The target was a Rieske domain-containing protein from Sulfolobaceae.

Target sequence: MMKENILKLKKNEVPRNSMVEFYFPAQKPWERKPVLIINYKGNFFALEAFCSHNGLSLEDGFITDDGKIVCPWHGSVFDIKSGKVIDGPAKRDLKVYKIEDNGEELIIYD

Starting minibinder, 67 residues: GPLSPAARAELERRLRELDQAQREAVEHWRELMRLGGADPEAERRYEEAMREILRAMRRIKRILAQQ

Structure prediction before any mutation:
């Protein structure tokens, strides 16, 4: 049976309408896998942390009012809920991670 | 030391200005790409400008978070 790798966060670590990069725990620092945690209008989502076009961090981008994230580097647009590419130059959808809100904490599964 | 209310308000205003600048810069860049004008030199200048915007935003966010 494979053990799920999990990340636990307090909700206030991701301010409303912001995106923050975190890392799943690992024994070695260079094995820690990045994940982007998004607070969109009080609802939390977890996506792959790097733009699929050029591998640069999405954390510095921004959230649109209609629920997209925009990479600042070349303007790729992704849907927050599904991770789907809405507009290029990116062509590959972002991985979506399972995230649960138990009222006290957020739990993100690799 | 803690920021005065006036200093905090000024930093928040600046952050809003930088956020708007980021959004406008990305949209202008996306339009340039649609028109086929995204040559390597234009891309380099855009990336440099965006890097400056993002650095300024991170600096202000760090100051505000220390309060």
């Amino acid at each position: 049976m494979m053990k799920e790798n999990i990340l636990k966060l307090k909700k206030n670590e991701v301010p409303r309408n912001s995106m923050v990069e975190f890392y799943f725990p690992a024994q070695k620092p260079w094995e820690r896998k990045p994940v982007l945690i998004i607070n969109y209008k009080g609802n939390f989502f977890a996506l792959e942390a790097f733009c699929s076009h050029n591998g640069l961090s999405l954390e510095d981008g921004f959230i649109t009012d209609d629920g997209k994230i925009v990479c600042p580097w070349h303007g790729s647009v992704f849907d927050i809920k599904s991770g789907k590419v809405i507009d290029g130059p990116a062509k590959r959808d972002l991985k979506v991670y399972k995230i649960e809100d138990n009222g006290e904490e957020l739990i993100i599964y690799d | 030391g803690p920021l005065s209310p006036a200093a905090r308000a000024e930093l928040e205003r600046r952050l809003r200005e930088l956020d708007q600048a980021q959004r406008e810069a990305v949209e202008h860049w996306r339009e340039l790409m649609r028109l086929g004008g995204a040559d390597p030199e234009a891309e380099r200048r855009y990336e440099e400008a965006m890097r400056e915007i993002l650095r300024a935003m991170r600096r202000i966010k760090r100051i505000l978070a220390q309060q």

All structures and binding outcomes here were predicted by computer, with designs compared by a model's scoring of the interface, and none was measured.

## Candidate 1: R23A

The mutation R23A, in binder helix 1, gave a predicted loss. Arg23 had rested against target Phe62 and hydrogen-bonded to the backbone of target Ile63. Alanine has neither the reach nor a side-chain donor for this, which probably explained why no reliable bound pose emerged. The starting design remained the baseline.

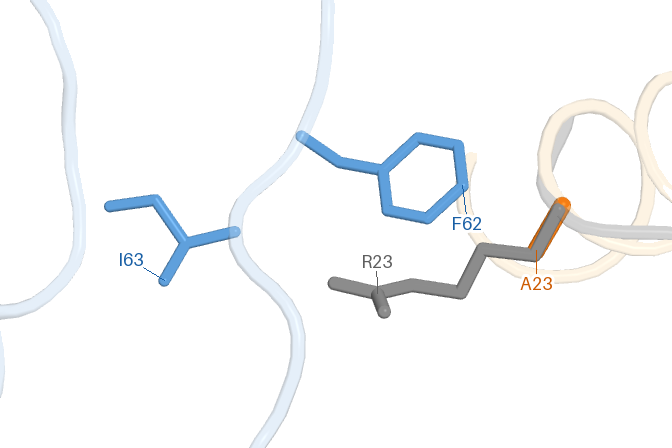
R23A laid onto the earlier design's pose, with the old side chain in gray, the new one in orange, and target Phe62 and Ile63 in blue. These views use one predicted model apiece and draw its polar contacts as dashes; a bond that most other predictions lack is treated as absent in the text.

## Candidate 2: R30Q, E43D, Y46F, R51K

Computed binding fell sharply with R30Q in helix 1 plus E43D, Y46F and R51K in helix 2. Binder Arg30 had formed a salt bridge with target Asp87 and a hydrogen bond to the Gly75 backbone. Binder Glu43 and Tyr46 had hydrogen-bonded to target His74 and the Pro72 backbone, respectively, while binder Tyr46 and Arg51 lay against target Trp73. Although each substitution was chemically modest, the candidate could not be placed with confidence, and no single mutation could be blamed.

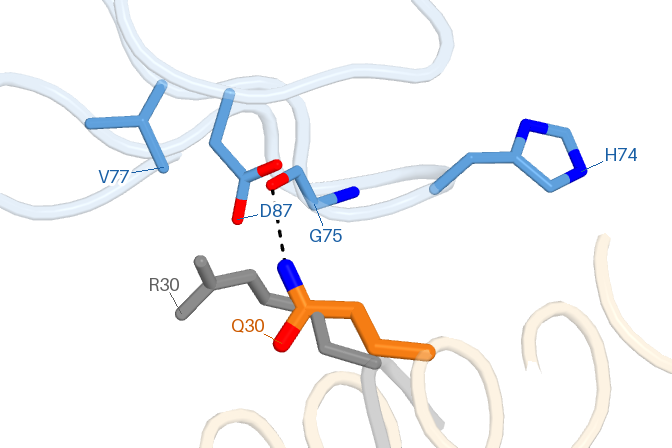
R30Q with target His74, Gly75, Val77 and Asp87.

## Candidate 3: M50F

M50F, in helix 2, was far inferior by the score. Met50 had fitted against target Pro72 and Trp73, and with phenylalanine no dependable complex was found. A flexible methionine may adapt to these two rings in a way that a rigid aromatic side chain cannot.

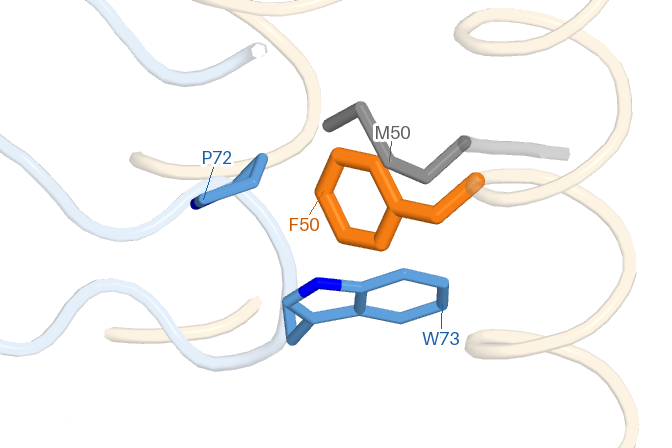
M50F beside target Pro72 and Trp73.

## Candidate 4: Q22F

Q22F, in helix 1, brought a large predicted loss. Gln22 had hydrogen-bonded to the backbone of target Asp60 while touching target Phe62. Phenylalanine added bulk and removed the polar amide, and either change could have left the binding pose as uncertain as it proved.

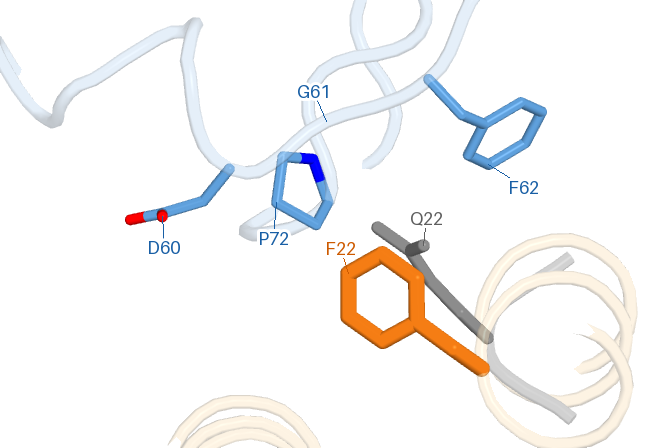
Q22F with target Asp60, Gly61, Phe62 and Pro72.

## Candidate 5: M33R

With M33R in helix 1, computed binding went up. Met33 had only grazed target His74 and Pro89, whereas Arg33 settled against Pro89 and hydrogen-bonded to the backbone of target Gly88. Its length and polar tip apparently turned a marginal contact into a useful one. This candidate became the baseline.

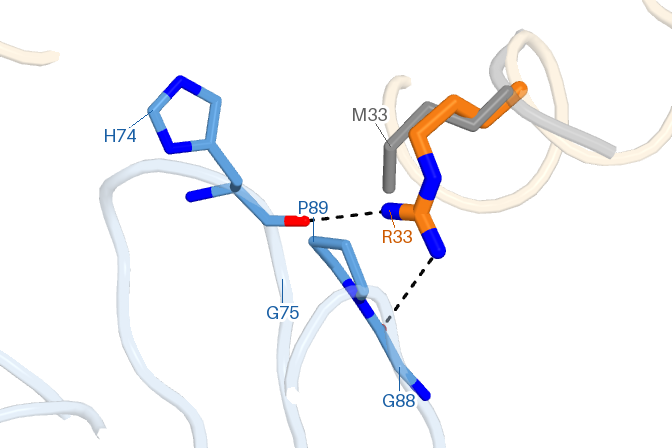
M33R with target His74, Gly75, Gly88 and Pro89.

## Candidate 6: Q22V, R30P, E43S, E47G

Combining Q22V and R30P in helix 1 with E43S and E47G in helix 2 produced a large predicted loss, and no trustworthy pose. The replaced side chains had supplied hydrogen bonds to target Asp60, Gly75 and His74, along with the salt bridge to Asp87. Proline and glycine also tend to destabilize helices, so both contacts and fold may have suffered.

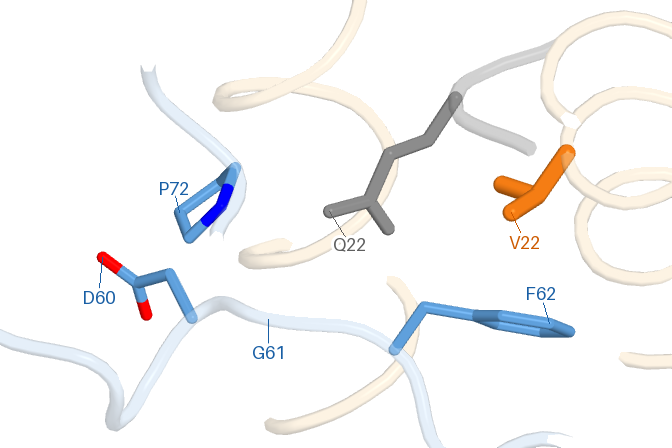
Q22V with target Asp60, Gly61, Phe62 and Pro72.

## Candidate 7: Y46H

Y46H, in helix 2, left computed binding about level. Tyr46 had hydrogen-bonded to the backbone of target Pro72, and His46 bonded to that of target Trp73 instead. The trade seemed even, and the mutation was not carried forward.

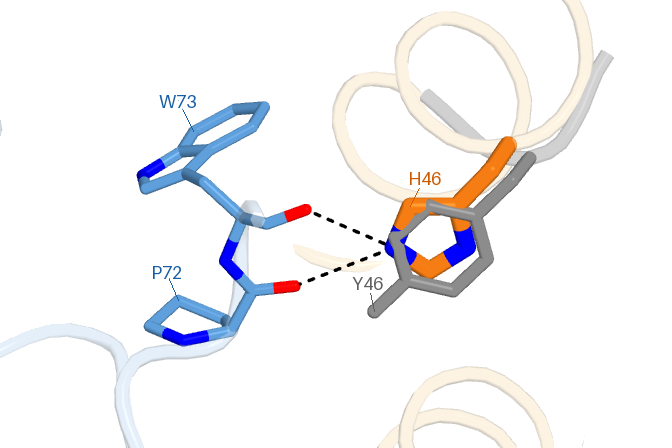
Y46H beside target Pro72 and Trp73.

## Candidate 8: W29Y, R33A, E43Q, L54V

The candidate carrying W29Y and R33A in helix 1 and E43Q and L54V in helix 2 was superior by the score and became the baseline. Binder Tyr29 and Gln43 preserved the contacts with target His74, so the hydrogen bond from position 43 did not require a charge. Ala33 gave up the contacts with target Gly88 and Pro89. The smaller Val54 still met target Asp60 and Trp73 but no longer Pro72, which binder Gln22 now touched. This repacking may have helped, but the gain could not be assigned to one mutation.

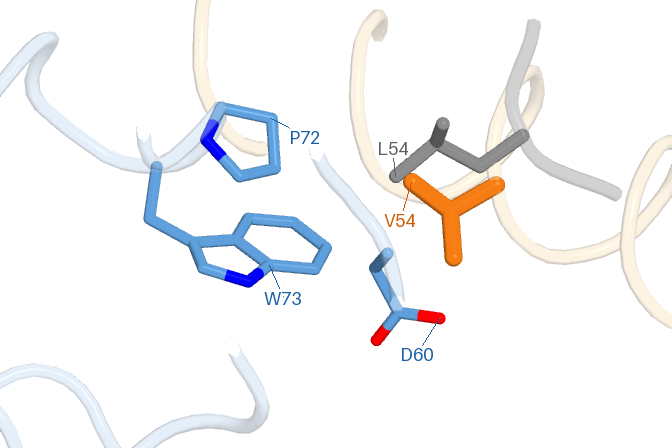
L54V with target Asp60, Pro72 and Trp73.

## Candidate 9: Q22L

Q22L, in helix 1, sent computed binding steeply down. Leu22 kept the contact with target Pro72 but lost Phe62 and the hydrogen bond to the Asp60 backbone. On helix 2, Gln43 also parted from target His74, and Tyr46 from target Trp73. The glutamine amide may therefore have helped position the whole binder, consistent with the result for Q22F.

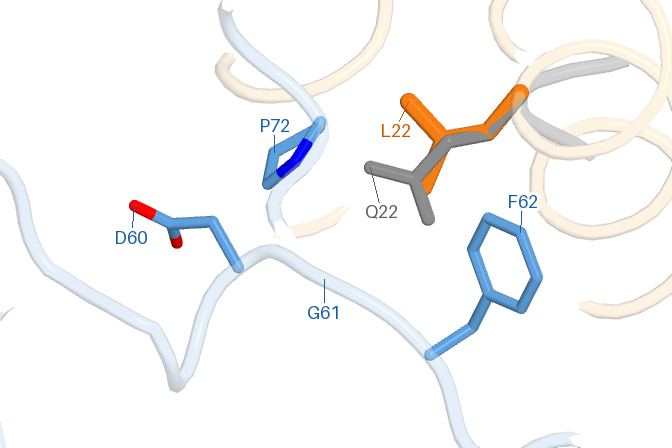
Q22L with target Asp60, Gly61, Phe62 and Pro72.

## Candidate 10: R59A

R59A, in helix 2, made no appreciable difference to the score. Neither arginine nor alanine had a lasting contact with the target here, and the baseline was kept.

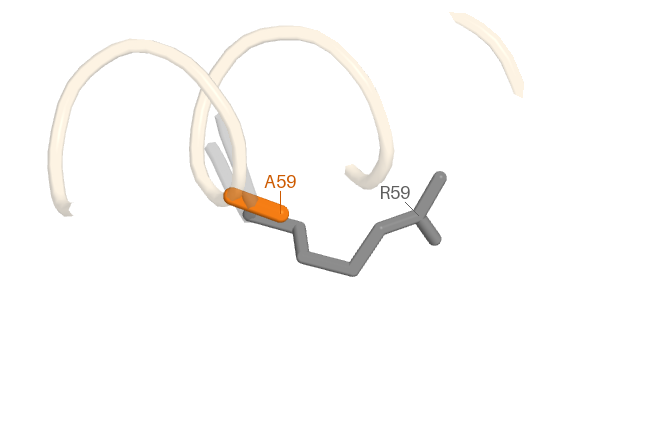
R59A, with no target residue close enough to be drawn.

## Candidate 11: R23L

A large predicted loss followed R23L in helix 1, and the model found no convincing pose. Leucine could in principle cover target Phe62, but it could not replace arginine's hydrogen bond to the Ile63 backbone. Hydrophobic character alone appeared insufficient.

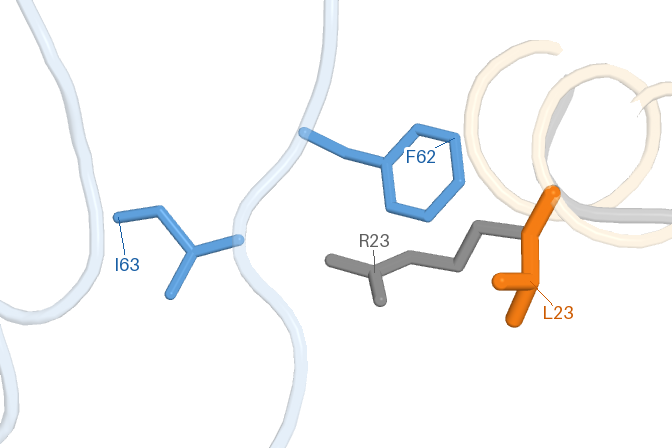
R23L beside target Phe62 and Ile63.

## Candidate 12: P2S, Y29W, Q43R, V54L

P2S in the N-terminal loop, Y29W in helix 1, and Q43R and V54L in helix 2 together were far inferior by the score. Binder position 2 stayed out of the interface, and Trp29 still lay against target His74. Arg43 touched His74 without the hydrogen bond that glutamine had made. Leu54 regained target Pro72 as binder Gln22 lost it, and binder Tyr46 and Arg51 both came away from target Trp73. Since Trp29 and Leu54 had been accommodated in earlier baselines, Arg43 was a plausible suspect, though it was not tested alone.

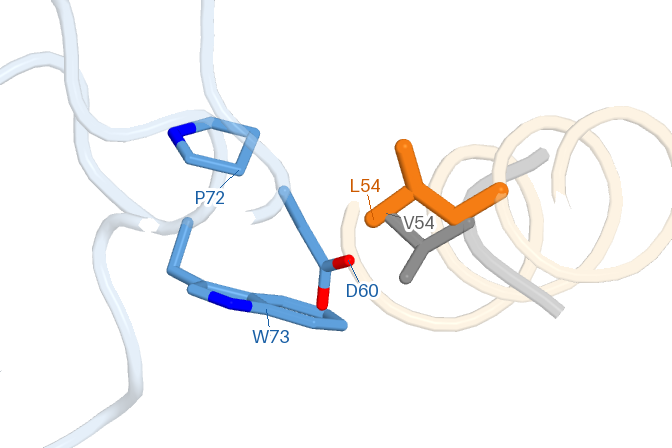
V54L with target Asp60, Pro72 and Trp73.

## Candidate 13: R23W

Computed binding dropped heavily with R23W in helix 1, and the complex could not be modelled reliably. Tryptophan offers both a broad surface and a hydrogen-bond donor, but its rigid ring probably could not lie along target Phe62 and reach the Ile63 backbone as arginine had.

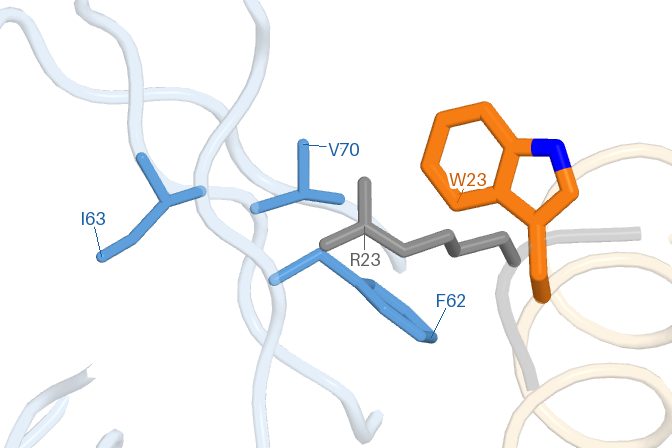
R23W with target Phe62, Ile63 and Val70.

## Candidate 14: Y46H

Y46H, now made in helix 2 of the baseline from candidate 8, gave a predicted gain and was carried forward. Tyr46 had hydrogen-bonded to the backbone of target Pro72 and leaned on Trp73. His46 gave up that packing but hydrogen-bonded to the backbones of both residues. In candidate 7 it had merely switched partners, so the intervening mutations may have positioned the smaller ring to reach both.

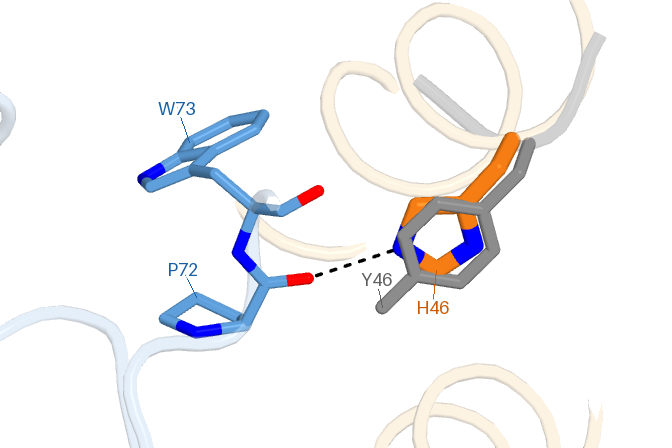
Y46H with target Pro72 and Trp73.

## Candidate 15: R30N

R30N, in helix 1, caused a large predicted loss. The short, neutral Asn30 only brushed target His74 and Gly75, losing arginine's salt bridge to Asp87 as well as its packing and backbone hydrogen bond at Gly75. This single mutation suggested that reach, positive charge or both mattered here.

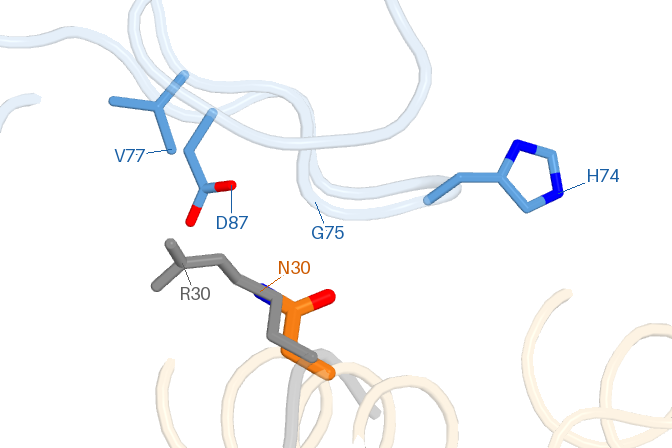
R30N with target His74, Gly75, Val77 and Asp87.

## Candidate 16: A33R

With A33R in helix 1, computed binding was essentially unchanged. Ala33 had made no stable target contact, and Arg33 only skimmed target His74 and Pro89. The hydrogen bond to target Gly88 seen in candidate 5 did not return, which may explain why the benefit did not either. The baseline kept alanine.

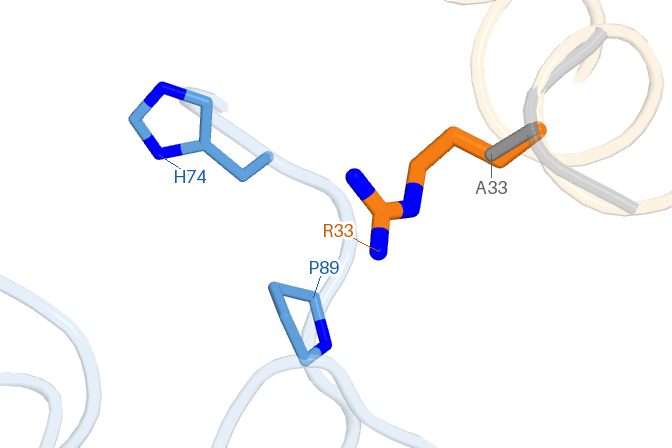
A33R beside target His74 and Pro89.

## Candidate 17: A49R

A49R, in helix 2, scored about the same as the baseline and was not adopted. Although next in sequence to binder Met50, neither side chain engaged the target consistently.

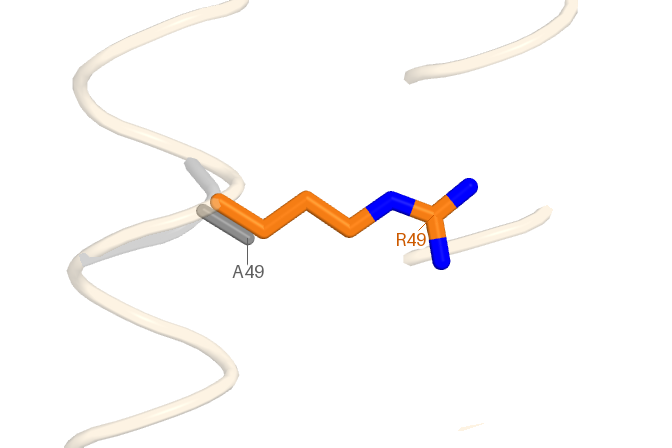
A49R, with no target residue near enough to be shown.

## The final design

Candidate 14 was the best overall, with predicted binding far above that of the start and a confidently modelled interface. Its net mutations were W29Y, M33A, E43Q, Y46H and L54V.

Final sequence: GPLSPAARAELERRLRELDQAQREAVEHYRELARLGGADPEAQRRHEEAMREIVRAMRRIKRILAQQ

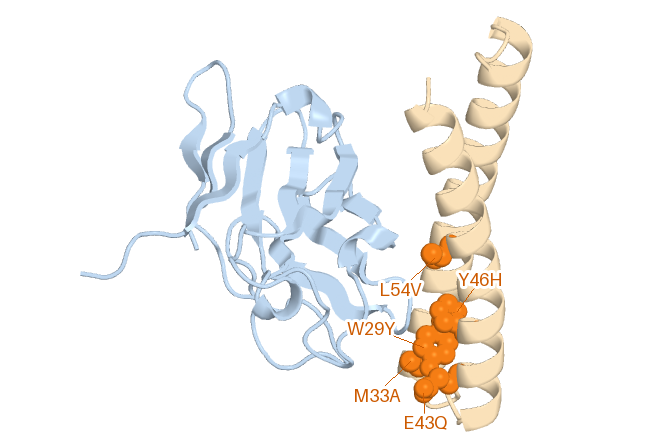
The whole final complex, with the target in pale blue, the binder in pale orange, and side chains that differ from the start as orange spheres.

## What the predictions favored

The predictions favored side chains that hydrogen-bonded to the target's exposed backbone while covering its nearby rings. On binder helix 1, this meant Gln22 at target Asp60, Arg23 across Phe62 to Ile63, and Arg30 at Gly75 and the acidic Asp87. Binder Val26, never varied, supplied hydrophobic contact with target Phe62 and Pro72, and an aromatic residue at binder position 29 met target His74.

On helix 2, the favored arrangement had His46 bonding to the backbones of target Pro72 and Trp73, with flexible Met50 against the same residues. Binder Gln43 and Glu47 hydrogen-bonded to target His74, binder Arg51 and Val54 covered target Trp73, and binder Arg58 paired with target Asp60, although none of these five was tested alone.

The predictions argued against hydrophobic replacements at binder positions 22 and 23, a short neutral residue at 30, and phenylalanine at 50. Arginine at 43 and helix-breaking residues were also suspect, but only from combined mutations. Positions 49 and 59 were indifferent to the changes tried. Arg33 and His46 each helped in one background and not in another, so their predicted value depended on the rest of the interface.